The target is a BLUF domain-containing protein from Aurantimonadaceae.

Target sequence: MLIRLTYASQIAADRDRSDIEAIVEQSRPANQRRGITGVLAFHDGRIMQILEGPEREVLALYERIRMDDRHHGVVELQRETIDVVQFERWGMTSRPLADVLLMVDGY

Starting nanobody (VHH), numbered sequentially along the chain: QVQLVESGGGLVQSGDSLRLSCTASGRTDGLRVMGWYRQAPGKRRELVADITRGGNTKYADSVKGRFTISRDNTKDTVYLQMNSLKPEDTAVYYCNAFILRDFEHYWGKGTQVTVSS

Backbone model:
Amino acid sequence: MLIRLTYASQIAADRDRSDIEAIVEQSRPANQRRGITGVLAFHDGRIMQILEGPEREVLALYERIRMDDRHHGVVELQRETIDVVQFERWGMTSRPLADVLLMVDGY
Amino acid sequence: QVQLVESGGGLVQSGDSLRLSCTASGRTDGLRVMGWYRQAPGKRRELVADITRGGNTKYADSVKGRFTISRDNTKDTVYLQMNSLKPEDTAVYYCNAFILRDFEHYWGKGTQVTVSS
């Protein structure tokens, strides 16, 4: 079963965009093996991410994300069952925060 | 800004029920997630339950099956029904709201729940 999960958070005070980019690149091979794709936005310390993929794999990844001390204030904004992924071709991609906000239902 | 006002805390006995409520006021457009955290003496603040505007809920494992979160979007109010209370549930309970437009968490002042054996 495929899901889409959206969360928001705030980067830790001693971290910046390059730390986020490094995490994305370091996790790309594992995400590809697990069928996880999505989009990440970062602007002025604000993080928003959409994760798509098999439910078990997405939820396991989200738990690791929640426990990561490189950000704080993690809140799940949306979780839905989907029939097809939207971001399959390019794995985890970066997008402007405004674009990701428009993908959140009811924004 | 947004103000959160909690009510419903108190002293009860093990096995009793309580219902907490929290109303958000002020600039509440974009109020995406409301929920409850708790902090016992000497422990970190932990999520108890939260609920999205669309009704999706999440619970801490320690409260599943005993606590129920709900919200009334017309009143910007969240409720926590706490059944089968245990001494381990004793804590200050804080209302939390995430406003997506502000990209901010807002917190209530907290309400004490004390469960005696």

All structures and outcomes here are computed predictions, and none was measured in an experiment.

## Round 1: K58G

The binder's Lys58, in CDR2, lay close to the like charge of target Arg66. Replacing it with glycine left the ranking about the same, and the starting nanobody remained the working design. Gly58 made no lasting contact with the target, so any relief of repulsion apparently brought no net benefit.

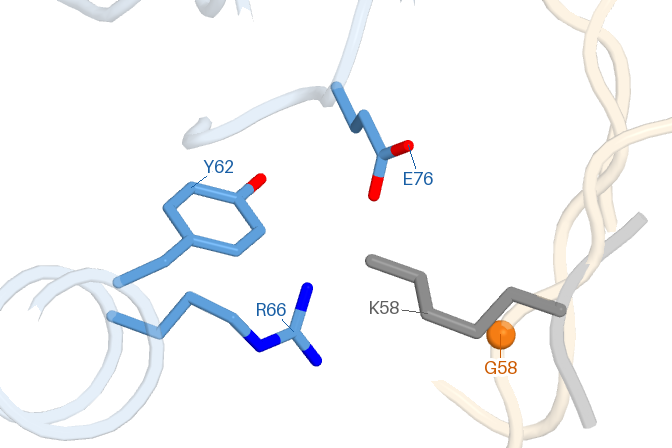
K58G with target Tyr62, Arg66 and Glu76, showing the old side chain in gray, the new in orange and the target's residues in blue. Here and below, any dashes link polar atoms that lie close in one sampled model; the discussion ignores those that don't recur across predictions.

## Round 2: F103L

In CDR3, the binder's Phe103 packed against target Ala8 and Arg46. The leucine variant scored far below the working design and was dropped. It could not be placed on the target with confidence, suggesting that hydrophobicity alone did not replace the broad, flat ring.

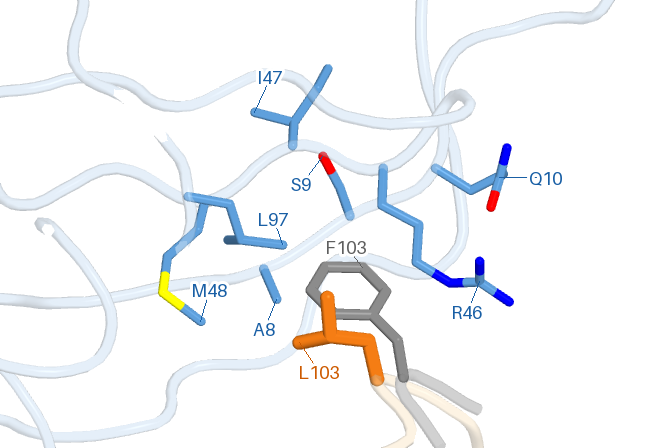
F103L with target Ala8, Ser9, Arg46 and Met48.

## Round 3: H105T

His105, also in the binder's CDR3, hydrogen-bonded to the backbone of target Gly73 and rested on Val75. Threonine here was computed to be strongly unfavorable and was not kept. No reliable binding mode emerged, perhaps because threonine is too short to reach the same backbone.

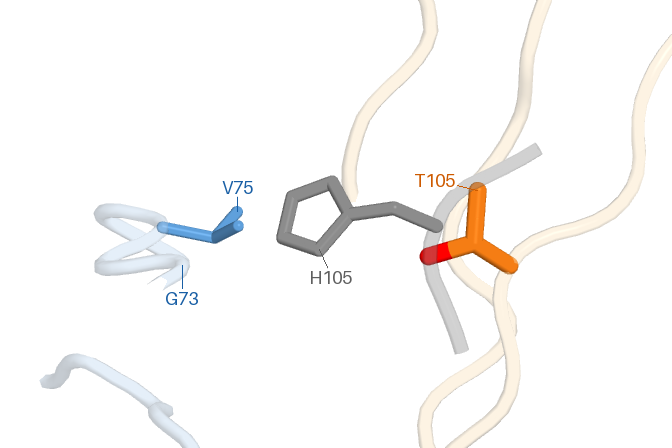
H105T with target Gly73 and Val75.

## Round 4: R32W

The binder's Arg32, in CDR1, packed on target Leu77 and hydrogen-bonded to Gln78 and the backbones of Leu77 and Asp105. With tryptophan the nanobody ranked higher and became the working design. Trp32 kept both the packing and the backbone bond at Leu77 and spread across the target's C-terminal residues, Val104 to Tyr107. Covering this partly nonpolar patch may have outweighed the lost hydrogen bonds.

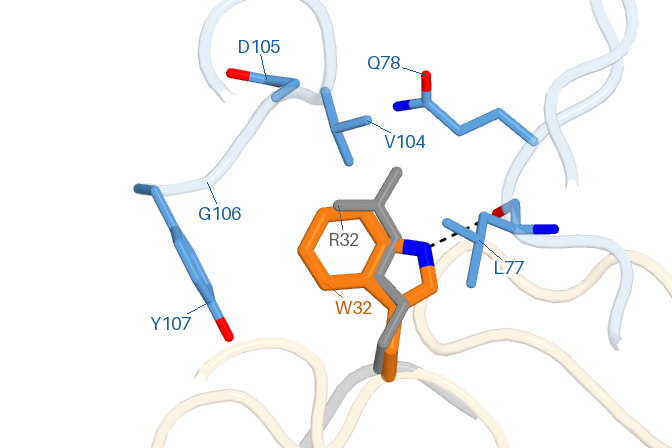
R32W with target Leu77, Gln78 and Val104 to Tyr107.

## Round 5: K58N

In the Trp32 design, the binder's Lys58 formed a salt bridge with target Glu63 but also pressed against the positively charged Arg66. Asparagine scored above it and was carried forward, giving R32W+K58N. Asn58 hydrogen-bonded to target Glu76, while the binder's His105 gained packing on target Gly73. A neutral amide probably suited these mixed charges because it could bond without repelling a neighbor.

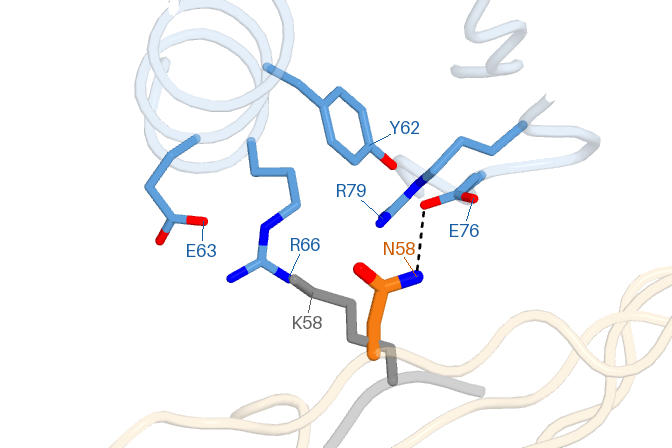
K58N with target Glu63, Arg66 and Glu76.

## Round 6: L100F

Leu100, in the binder's CDR3, nestled against target Leu77, Leu101 and Tyr107. The phenylalanine variant ranked far lower, so leucine stayed. Phe100 touched the same residues and also reached target Met48, so the contacts did not explain the drop. The larger, rigid ring may have fitted the space poorly.

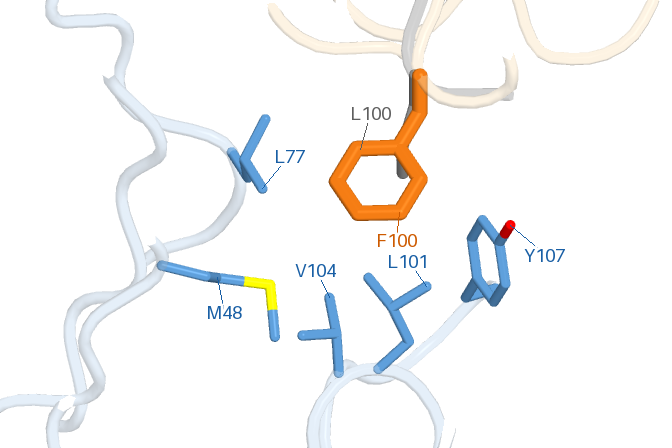
L100F with target Met48, Leu77, Leu101 and Tyr107.

## Round 7: N58D

The binder's Asn58 was hydrogen-bonded to target Glu76. Its charged counterpart, aspartate, scored below the working design and was set aside. Asp58 formed a salt bridge with target Arg66 but lost the bond to Glu76. Unlike an amide, a carboxylate normally has no hydrogen to donate to glutamate, and repulsion between the two acids may have added to the cost.

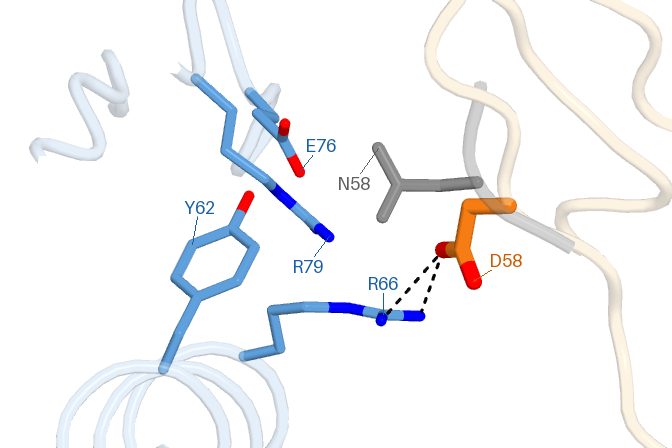
N58D with target Arg66 and Glu76.

## Round 8: D50W

Asp50, in the binder's CDR2, only grazed target Val75. Tryptophan was computed to be highly unfavorable, and Asp50 was retained. The prediction no longer settled on a convincing complex. The light original contact evidently did not guarantee room for an indole, though the aspartate may also have supported the binder's own structure.

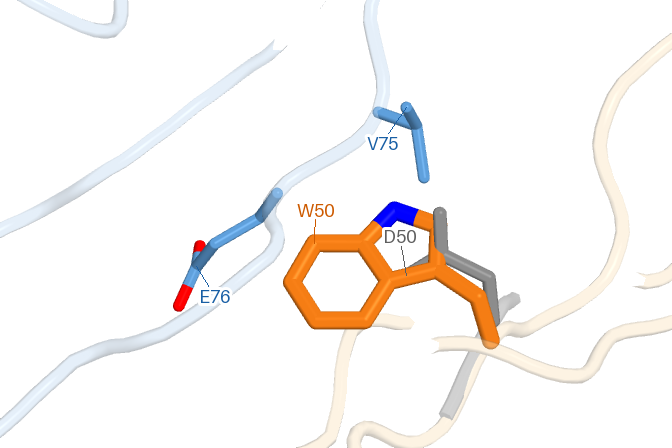
D50W with target Val75 and Glu76.

## Round 9: N58W

This substitution put tryptophan in place of the binder's Asn58, the hydrogen-bond partner of target Glu76. The result ranked far lower and was discarded. Trp58 lay against target Arg66, the Glu76 bond disappeared, and the binder's Thr52 lost its packing on target Leu77. The bulky ring may have nudged CDR2 out of position.

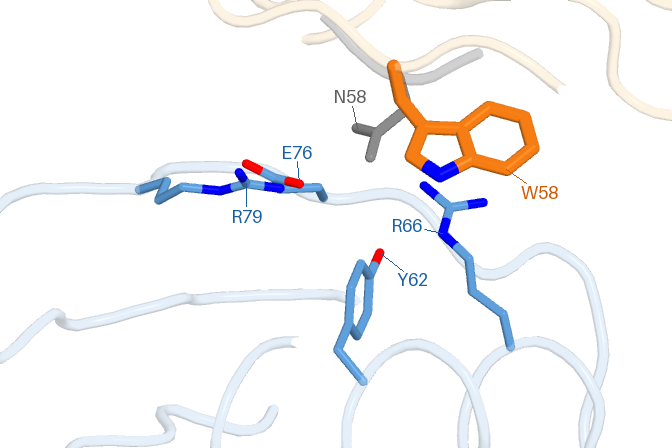
N58W with target Arg66 and Glu76.

## Round 10: W32L

The binder's Trp32 bonded to the backbone of target Leu77 and covered that residue and Val104 to Tyr107. Leucine scored about level with it, and the working design kept tryptophan.

Leu32 merely brushed target Leu77 and Val104, and the binder's Thr52 slipped off Leu77. However, the binder's Val33 gained packing on Leu77, and its Leu100 on target Met48 and Val104. These shifts may have compensated, which suggested that the indole's broad coverage was not essential.

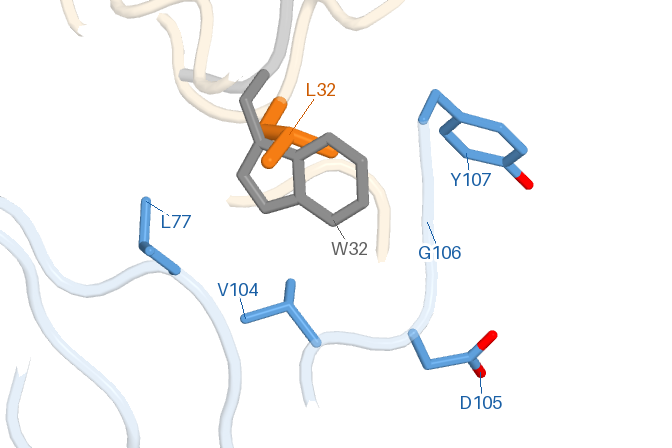
W32L with target Leu77 and Val104 to Tyr107.

## Round 11: V33D

Val33, in the binder's CDR1, packed on target Val75. Aspartate ranked lower and was not adopted. Asp33 still touched Val75, and the binder's Thr52 gained contact with target Glu76. The likely cost was chemical, since a charge held against a nonpolar side chain gives up water without gaining a partner.

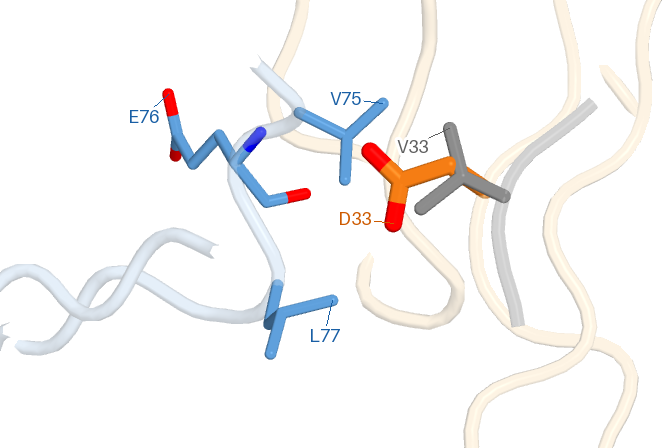
V33D with target Val75, Glu76 and Leu77.

## Round 12: R53L

The binder's Arg53, in CDR2, made only glancing contact with target Gly106. Changing it to leucine had no clear effect on the ranking, so arginine remained. Leu53 had no persistent target contact, consistent with a peripheral position that contributed little.

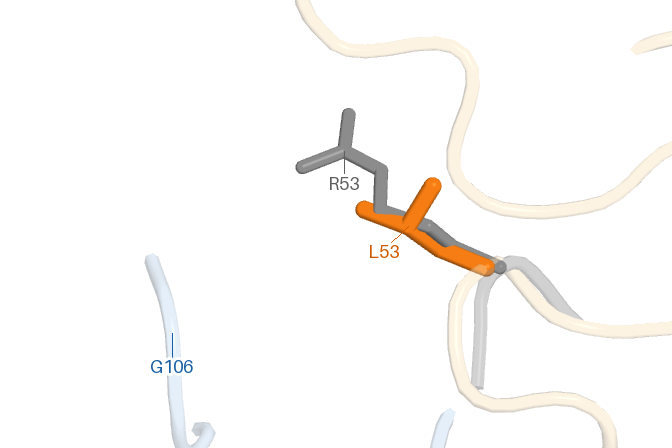
R53L with target Gly106.

## Round 13: L100D

Aspartate was tried in place of the binder's Leu100, which sat among target Leu77, Leu101 and Tyr107. It scored far below the working design and was rejected. The model gave no trustworthy placement, plausibly because a charge was costly in this hydrophobic cluster. Together with the phenylalanine result, this suggested that both shape and nonpolar character mattered.

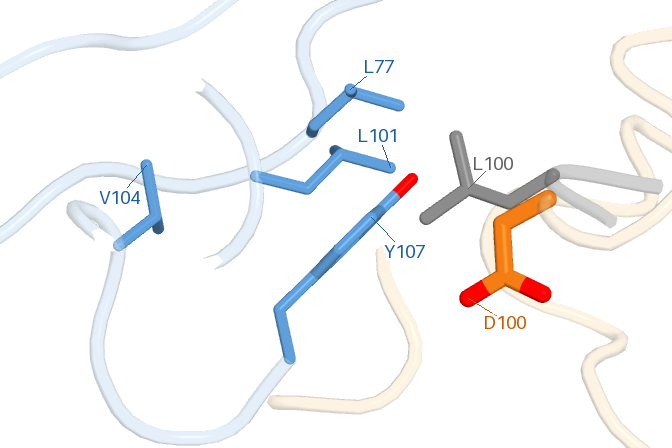
L100D with target Leu77, Leu101 and Tyr107.

## Round 14: T52N

Thr52, in the binder's CDR2, leaned on target Leu77. Asparagine was computed to be favorable, making R32W+K58N+T52N the working design. Asn52 preserved that packing and added a hydrogen bond to the backbone of target Glu76. Elsewhere, the binder's Asn58 gained packing on target Arg66, while its His105 lost contact with target Val75. The gain probably came from the longer amide side chain reaching the backbone of the target's strand.

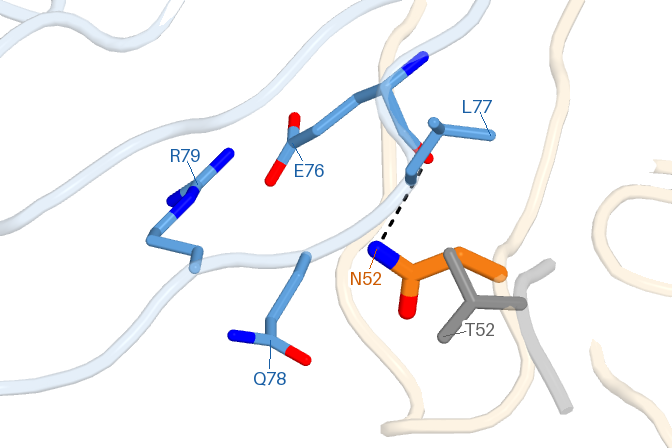
T52N with target Glu76 and Leu77.

## Round 15: F103I

By this round, the binder's Phe103 packed on target Ala8, Ser9, Arg46 and Met48. The isoleucine variant ranked lower, and phenylalanine stayed.

Ile103 touched target Arg46 and Leu97 and bonded to Arg46 through its own backbone. The binder's Glu104 also formed a salt bridge with Arg46, and its Leu100 reached target Val104. These additions apparently did not repay the packing lost at Ala8, Ser9 and Met48. As with leucine, an aliphatic side chain seemed a poor stand-in for the ring.

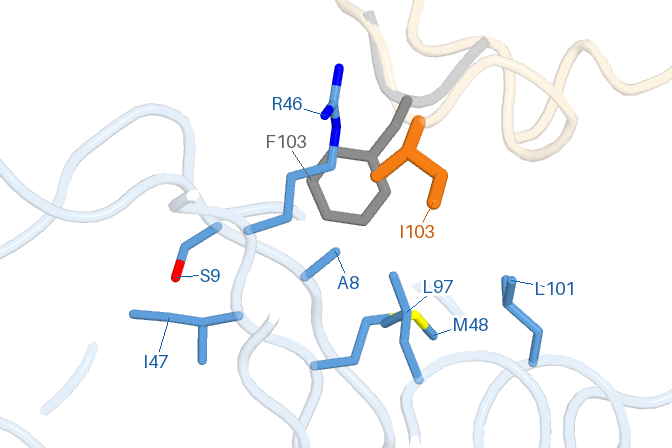
F103I with target Ala8, Ser9, Arg46, Met48 and Leu97.

## Round 16: W32K

The binder's Trp32 bonded to the backbone of target Leu77 and packed on Leu77, Val104, Gly106 and Tyr107. Lysine ranked about equally and was not carried forward.

Lys32 lay along target Leu77 and bonded to the backbone of Asp105, much as the original arginine had. As in the leucine variant, the binder's Val33 gained packing on target Leu77 and its Leu100 on target Val104. Neighbors again seemed able to compensate, although the contacts left it unclear why arginine had fared worse than tryptophan in the earlier design.

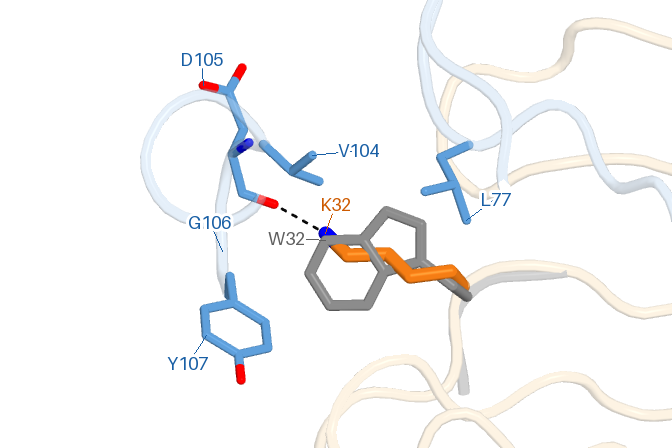
W32K with target Leu77 and Val104 to Tyr107.

## The final design

The best design overall was R32W+T52N+K58N. It ranked far higher than the starting nanobody, and its interface was predicted with confidence.

Final sequence: QVQLVESGGGLVQSGDSLRLSCTASGRTDGLWVMGWYRQAPGKRRELVADINRGGNTNYADSVKGRFTISRDNTKDTVYLQMNSLKPEDTAVYYCNAFILRDFEHYWGKGTQVTVSS

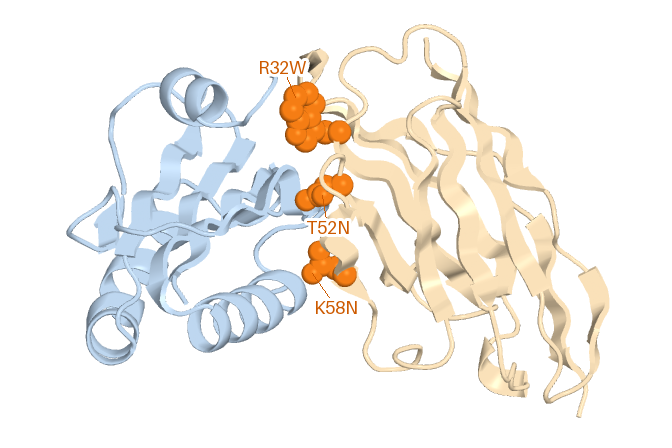
The final complex, with the target in pale blue, the binder in pale orange and the side chains changed by R32W+T52N+K58N as orange spheres.

## What the predictions favored

The modelled interface centered on the target strand from Val75 to Leu77 and the surface beside it, with CDR3 proving especially sensitive. The predictions favored an aromatic ring at binder position 103, over target Ala8, Ser9, Arg46 and Met48, and leucine at binder position 100, among target Leu77, Leu101 and Tyr107. They also favored histidine at binder position 105, bonded to the target's Gly73 backbone, and nonpolar valine at binder position 33, against target Val75. The binder's Phe98 packed on target Ala8, Val75 and Leu77 but was never varied.

In CDR2, small neutral amides were preferred, with the binder's Asn52 bonding to the backbone of target Glu76 and its Asn58 to the side chain. Binder position 32 was more permissive: tryptophan improved on arginine, but leucine and lysine later matched tryptophan. Binder position 53 made little difference in its one test.

The predictions argued against acids at binder positions 33, 58 and 100, large rings at 50, 58 and 100, leucine or isoleucine at 103, and threonine at 105. New salt bridges or extra packing did not rescue variants that gave up a well-matched side chain.